# Interface mutations in a minibinder against bacterial glutaredoxin

Target, a bacterial glutaredoxin: MADVKIYVTEYCGYCKMAERLLTELNIAYEEIDVTHDVEQRKALVEITGKRTVPQIFIRDEPIGGYTDLKALQDSGKLAELFPS

Starting minibinder: MSKMKRRRVFRKLERKLREVKEKYDSFEAFMAASNKVIDEMADEAEDDFALMDEVHKKVQKEFVREKLQ

Predicted structure:
């Protein structure tokens, strides 16, 4: 339902930073905790080529992790995707 | 992965992540570099996510304690 999905694990500093950024910008997201879900972790690697979290999807498109989300915000592109 | 290999991979990954910890003073730079180490080690670690998460969490906590207090 939410336009943003963020795949996280427990004790993930970048995950918390990404969620804080989304919350501060009032962007709704669905958190998907994969700490103990090896099959979902493998599926994410097949989709994105990355082993680390967070992995962020906007409208089903993988945009990367925290640094990629921050880059979208810093460039103004995140505001374009979620106009208020 | 055998117990002996798991222990060797744990120590190797821990060492590499600690080298990154010593190089960088910002959490963002530390995490970006450490994520690259995780991806480089993934094949050797046989994609043992629990092992990689455990070591990464350990060194992240060290970074916060030592560099951000």
């Amino acid at each position: 339902m939410a336009d943003v999905k963020i795949y996280v694990t427990e004790y993930c500093g970048y995950c918390k930073m990404a969620e804080r950024l989304l919350t501060e910008l009032n962007i709704a997201y669905e958190e998907i905790d994969v700490t103990h879900d090896v099959e979902q972790r493998k599926a994410l690697v097949e989709i994105t080529g990355k082993r680390t979290v967070p992995q962020i999807f906007i409208r089903d498109e993988p945009i990367g992790g925290y640094t990629d989300l921050k880059a979208l915000q810093d460039s103004g592109k995140l505001a374009e995707l979620f106009p208020s | 992965m055998s117990k002996m290999k798991r222990r060797r991979v744990f120590r190797k990954l821990e060492r590499k992540l600690r080298e990154v910890k010593e190089k960088y003073d910002s959490f963002e730079a530390f995490m970006a570099a450490s994520n690259k180490v995780i991806d480089e080690m993934a094949d050797e670690a046989e994609d043992d996510f629990a092992l990689m998460d455990e070591v990464h969490k350990k060194v992240q906590k060290e970074f916060v304690r030592e560099k951000l207090q």

All structures and effects described here are computational predictions; none was measured.

## 1. D39P and F49V

With D39P and F49V, the complex was predicted to form far less readily than with the starting design, which remained the reference. Binder Asp39 had hydrogen-bonded to the backbone of target Arg51, and binder Phe49 had rested against target Val38, Arg41, Val45 and Arg51. The variant could not be placed reliably. Proline may have distorted helix 2, and valine offers less packing surface, but their effects were not separated.

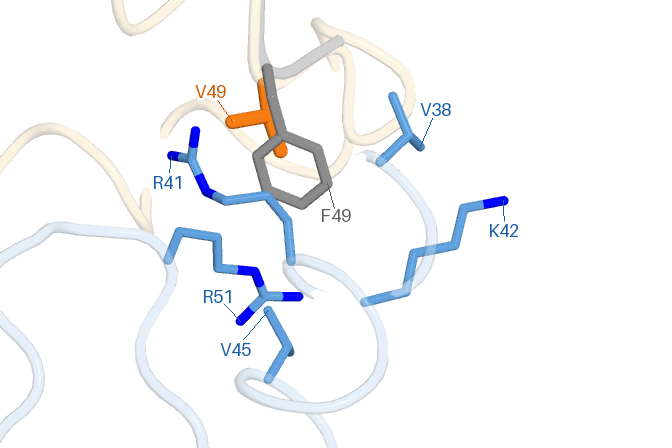
F49V overlaid on the earlier pose, with the old side chain gray, the new one orange and target Val38, Arg41, Lys42, Val45 and Arg51 blue. Dashes in these pictures mark polar contacts in a single prediction; the description keeps to bonds found in a majority of the models.

## 2. D39E

D39E rendered the binder far less potent in the prediction and was discarded. Glutamate kept the charge of binder Asp39, which had bonded to the target Arg51 backbone, while adding one methylene. No dependable binding mode emerged, so contacts could not explain why this background rejected it.

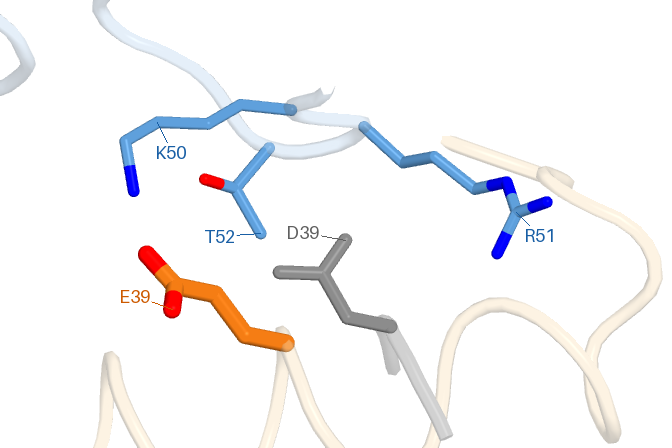
D39E beside target Lys50, Arg51 and Thr52.

## 3. F27Y

F27Y in binder helix 2 left predicted binding about as it was. The ring stayed against target Met17 and exchanged target Gly13 for Tyr14, while binder Phe49 gained contact with target Lys42. This site appeared to accept either aromatic side chain, and the reference kept phenylalanine.

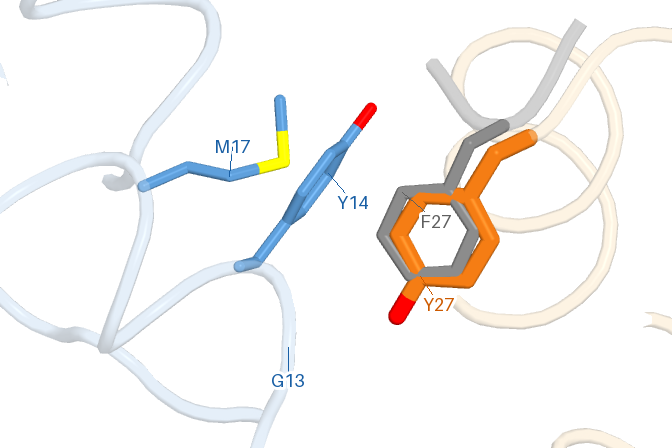
F27Y beside target Gly13, Tyr14 and Met17.

## 4. K3S and K57E

Checked in silico, K3S with K57E looked like an upgrade, and the variant became the reference. Binder position 3, in helix 1, had no stable target contact before or after. Binder position 57, in helix 3, lay against target Tyr11 as either residue, and binder Phe49 lost contact with target Val38. These contacts did not explain the gain. Removing positive charge may have helped, but neither mutation could be credited alone.

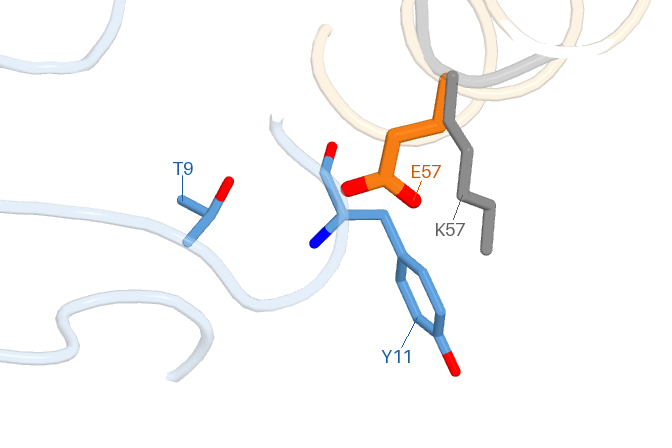
K57E beside target Thr9 and Tyr11.

## 5. E28R and A32M

Upon introduction of E28R and A32M, the modelled complex formed far less readily, and both were dropped. Binder Glu28 had made a backbone hydrogen bond to target Tyr14 and touched target Tyr14 and Tyr66, whereas binder Ala32 only grazed that Tyr14. The variant had no well-defined placement. Charge reversal, added bulk or both could have been responsible.

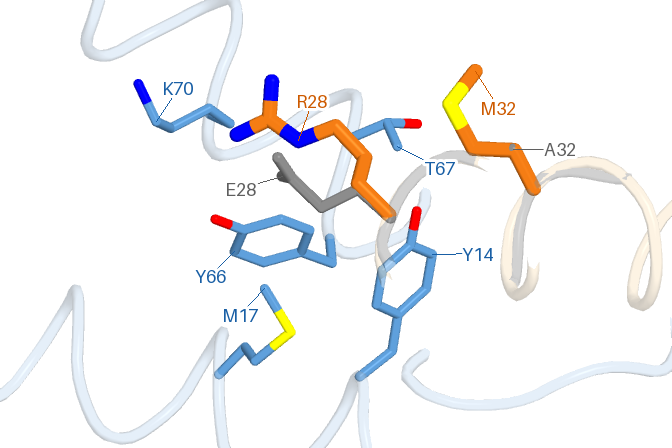
E28R and A32M overlaid on the earlier pose, near target Tyr14, Met17 and Tyr66.

## 6. D47E

D47E made the binder less potent in the model and was not kept. This binder loop residue retained its salt bridge to target Arg51, but binder Asp43 lost its own bridge to that arginine. The longer side chain may have disturbed the arrangement of acidic groups around the positive charge.

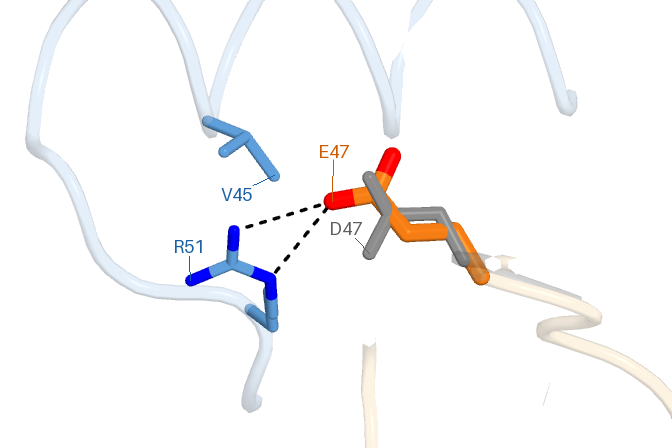
D47E beside target Val45 and Arg51.

## 7. I38Y

I38Y in binder helix 2 strengthened predicted binding and entered the reference. Isoleucine had contacted only target Thr52. Tyrosine kept that contact, lay against target Arg51 and hydrogen-bonded to target Arg41, while binder Asp47 added packing against target Arg51.

The binder also gave up the Asp39 hydrogen bond and Asp43 salt bridge to target Arg51, and its Phe49 lost touch with target Val45. A ring able to lie along one arginine and offer a hydroxyl to another apparently outweighed these losses.

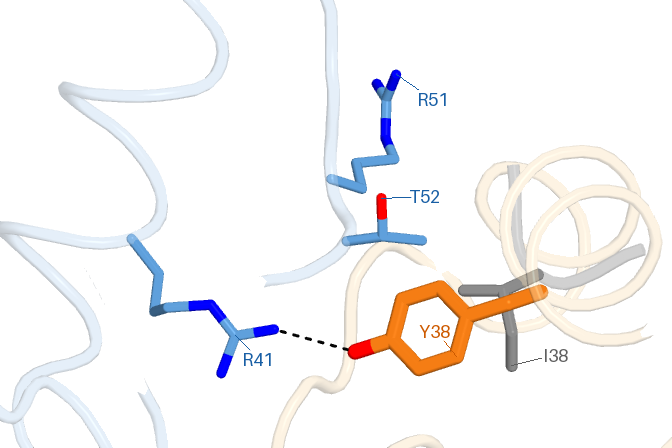
I38Y beside target Arg41, Arg51 and Thr52.

## 8. E57R

Evaluated computationally, E57R looked like a large downgrade, so glutamate stayed. Binder Glu57 had packed against target Tyr11, which arginine only brushed. Binder Phe27 lost target Gly13, and binder Glu28 lost its packing with target Tyr14 and Tyr66, although binder Asp39 regained its bond to the target Arg51 backbone. A positive charge may be unwelcome at position 57, consistent with variant 4.

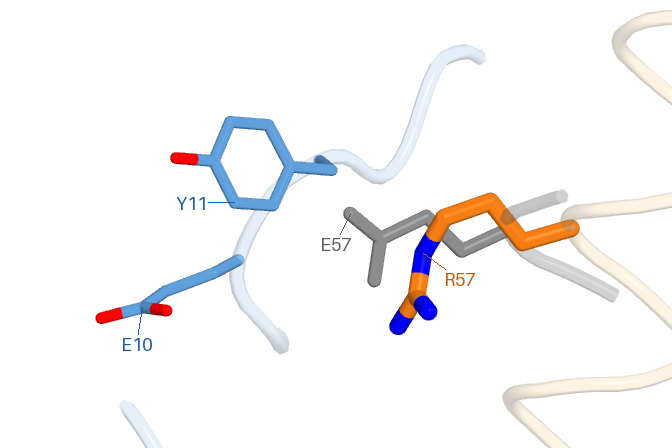
E57R beside target Glu10 and Tyr11.

## 9. N35Q

With N35Q, the complex was predicted to form far less readily, and the reference was unchanged. Binder Asn35 had simply rested on target Thr52. Glutamine reached target Lys50 and hydrogen-bonded to target Thr52 and the Arg51 backbone, but the binder shifted. Its Phe27 moved from target Gly13 and Met17 to Tyr14 and Thr67, and its Glu28 lost the backbone bond to target Tyr14. The local gains, including a salt bridge from binder Asp39 to target Arg51, seemingly came at the expense of the start of helix 2.

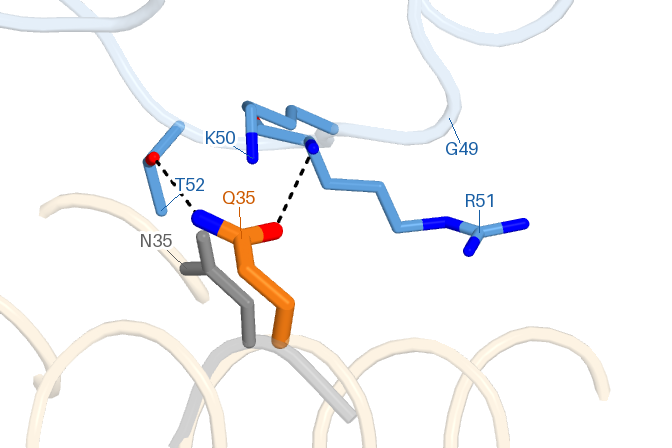
N35Q beside target Lys50, Arg51 and Thr52, with the old binder overlaid on the new pose.

## 10. D39E

D39E rendered the binder more potent in the prediction and was carried forward. Binder Asp39 now only skimmed target Arg51 and Thr52. Glutamate packed against target Lys50, Arg51 and Thr52, hydrogen-bonding to the backbones of the latter two and to the threonine side chain. Its extra reach probably brought the carboxylate up to the donors of this target loop.

The same mutation had fared far worse in variant 2, before K3S, K57E and I38Y were present. The adjacent binder Tyr38 was the likeliest cause of the reversal, though this was not isolated.

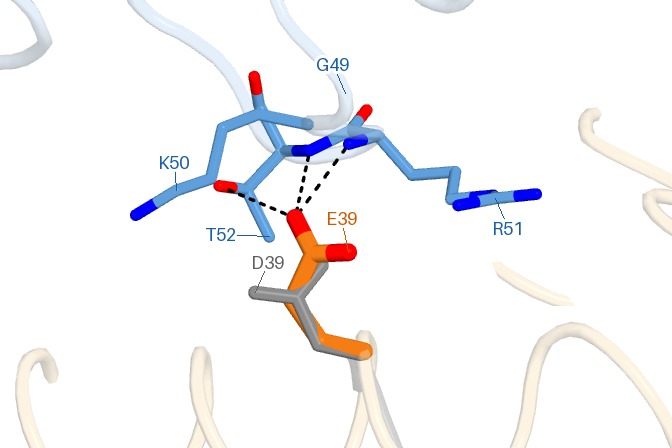
D39E beside target Gly49, Lys50, Arg51 and Thr52.

## 11. E57Y and K61T

E57Y and K61T in binder helix 3 greatly weakened predicted binding and were discarded. Binder Tyr57 still contacted target Tyr11, but binder Thr61 lost the contact lysine had made with that ring. Binder Gln60 also lost both target Tyr11 and its hydrogen bond to the target Gly13 backbone. This end of the helix appeared to loosen, through either mutation or both.

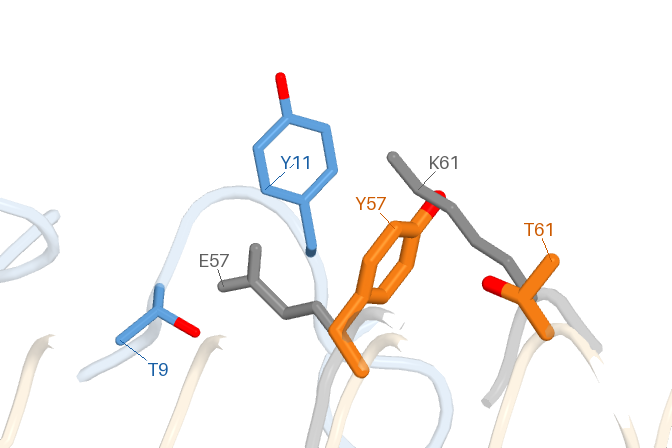
E57Y and K61T beside target Thr9 and Tyr11.

## 12. D47Y

Tested in silico, D47Y looked like a major downgrade and was not retained. Binder Asp47 had formed a salt bridge with target Arg51, whereas tyrosine offered a hydrogen bond and packing. Together with D47E, this suggested that the position needed both a negative charge and a short side chain.

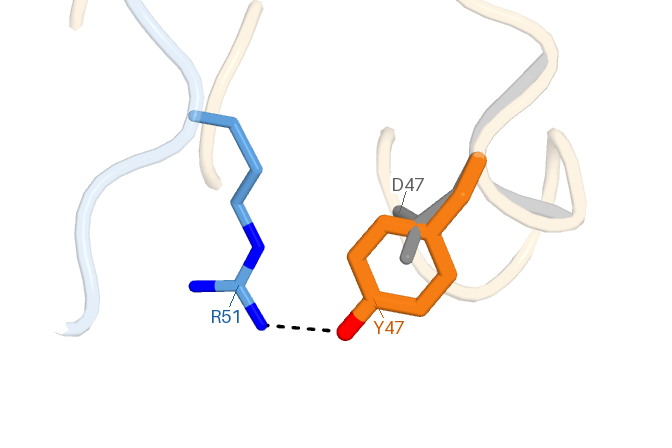
D47Y beside target Arg51.

## 13. N35H

Upon introduction of N35H, the modelled complex formed less readily, so asparagine stayed. Histidine kept the contact with target Thr52 and added target Tyr14. Binder Glu39 gained a salt bridge to target Arg51 but lost its hydrogen bond to the target Thr52 side chain. As with glutamine, a larger residue here seemed to unsettle other interactions.

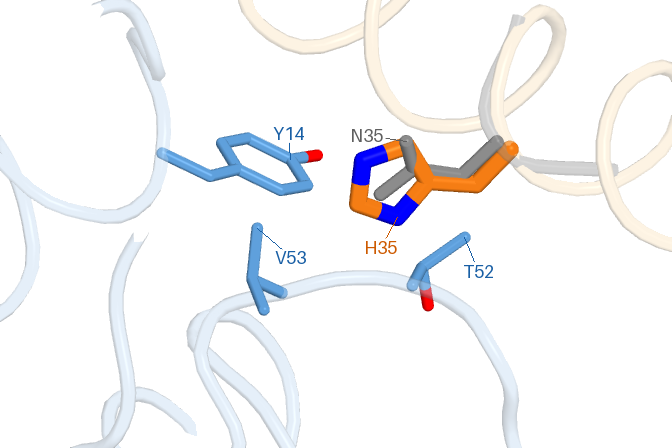
N35H beside target Tyr14, Thr52 and Val53.

## 14. Q60L

Q60L made the binder far less potent in the model and was dropped. Binder Gln60 had lain against target Tyr11 and hydrogen-bonded to the target Gly13 backbone. Leucine, whose side chain cannot make that bond, contacted target Tyr14 instead. Binder Phe27 moved from target Gly13 to Tyr14, and binder Glu28 and Glu39 lost hydrogen bonds to target Tyr14 and Thr52, respectively. The amide probably helped align the wider interface.

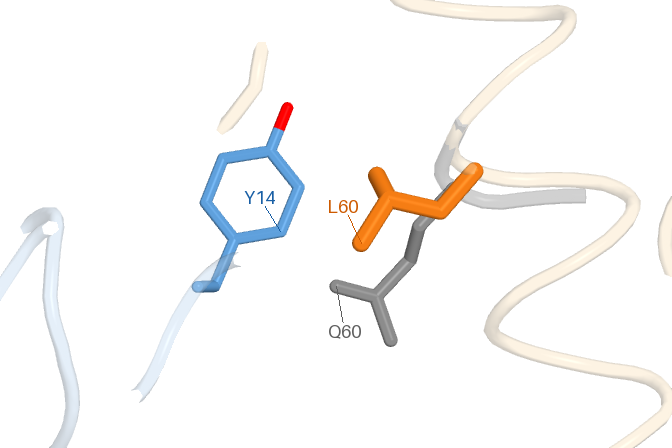
Q60L beside target Tyr14, with the old binder overlaid on the new pose.

## 15. E28V

E28V in binder helix 2 sharply weakened predicted binding and was not kept. Binder Glu28 had contacted target Tyr14 and Met17 and made a backbone hydrogen bond to that tyrosine; valine merely grazed target Thr67. The binder shifted, separating its Phe27 from target Gly13 and its Asn35 from target Thr52, and breaking the bond from its Tyr38 to target Arg41. New packing by binder Phe27 and Phe49 did not compensate. Short, branched valine may have suited neither the helix nor the distance to the target.

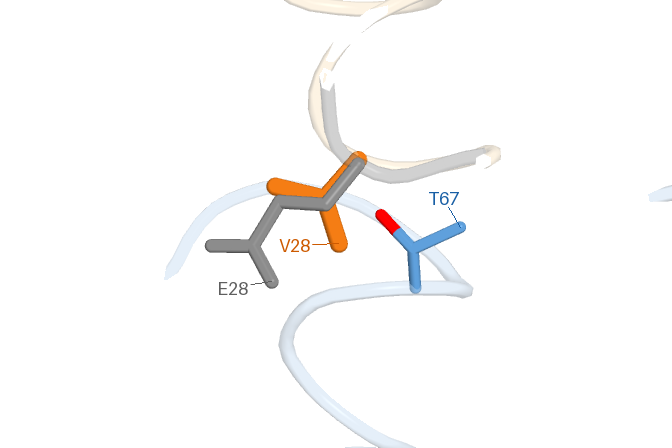
E28V beside target Thr67, with the old binder overlaid on the new pose.

## 16. K61M

Checked computationally, K61M looked like a large downgrade, and lysine was retained. Methionine did not maintain the contact of binder Lys61 with target Tyr11. Binder Glu39 also traded a hydrogen bond to target Thr52 for a salt bridge to target Arg51. Because methionine is similar in size to lysine, the charge may have mattered, perhaps through attraction to the aromatic ring.

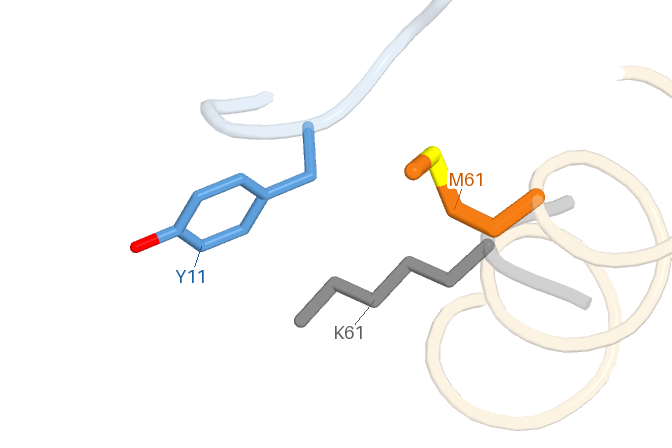
K61M beside target Tyr11.

## 17. F49Q

With F49Q, the complex was predicted to form far less readily, leaving the reference unchanged. Binder Phe49 had packed against target Arg41 and Arg51, and the variant could not be positioned with confidence. A broad aromatic face probably supported these long side chains better than a flexible amide could.

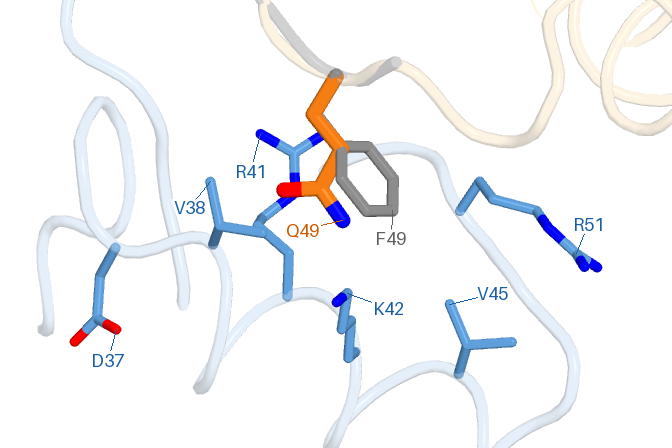
F49Q overlaid on the earlier pose, near target Arg41, Val45 and Arg51.

## 18. E39Y

E39Y rendered the binder far less potent in the prediction and was discarded. Binder Glu39 had hydrogen-bonded to the target loop at Arg51 and Thr52, whereas the variant found no reliable binding mode. A bulky, neutral ring presumably could not reproduce the bonding of the carboxylate.

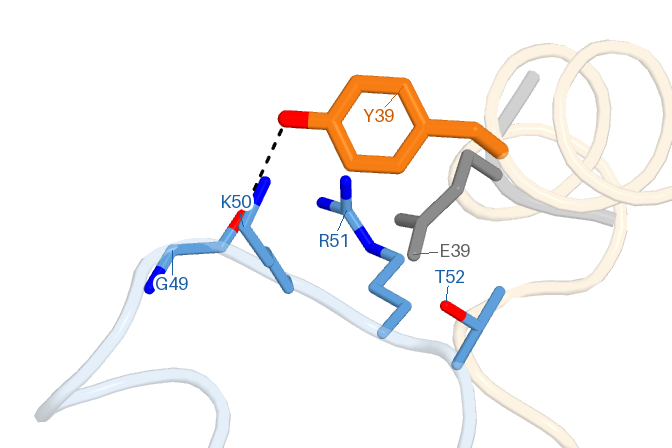
E39Y beside target Gly49, Lys50, Arg51 and Thr52.

## Final design

The best design was variant 10, carrying K3S, I38Y, D39E and K57E. It was predicted to bind far better than the starting design, with a confidently modelled interface.

Final sequence: MSSMKRRRVFRKLERKLREVKEKYDSFEAFMAASNKVYEEMADEAEDDFALMDEVHEKVQKEFVREKLQ

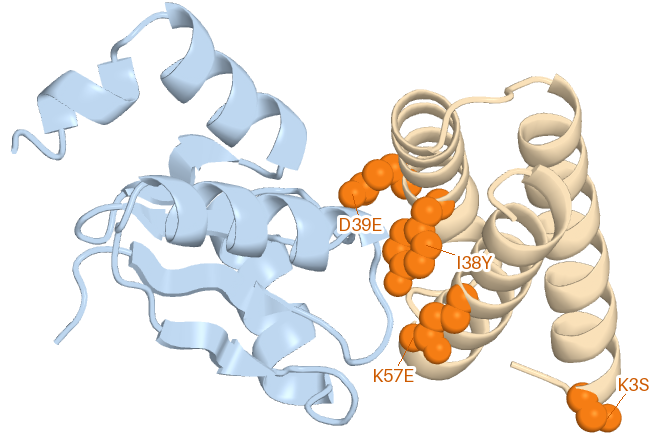
The final complex, with the target pale blue, the binder pale orange and the side chains changed from the start as orange spheres.

## What the predictions favored

Around target Arg41 and the Lys50–Thr52 loop, the predictions favored aromatic and acidic binder residues. Binder Tyr38 and Phe49 engaged target Arg41 and Arg51, and a short binder Asp47 paired with the latter. Binder Glu39 bonded to the loop backbone, but helped only in the background that included Tyr38.

Around target Tyr11, they favored binder Glu57, Lys61 and Gln60, whose amide also reached the target Gly13 backbone. Along target Gly13, Tyr14 and Met17, they accepted either phenylalanine or tyrosine at binder position 27 and preferred glutamate at 28. Binder Met31, against target Tyr14, and binder Asp53, paired with target Arg41, were never varied.

The predictions disfavored enlarging binder Asn35 or Asp47, placing arginine at 57, removing the ring at 49, and replacing the polar residues at 28, 39, 60 or 61 with the more hydrophobic ones tried. Extra local contacts were no guarantee of improvement, particularly when the binder shifted on the target.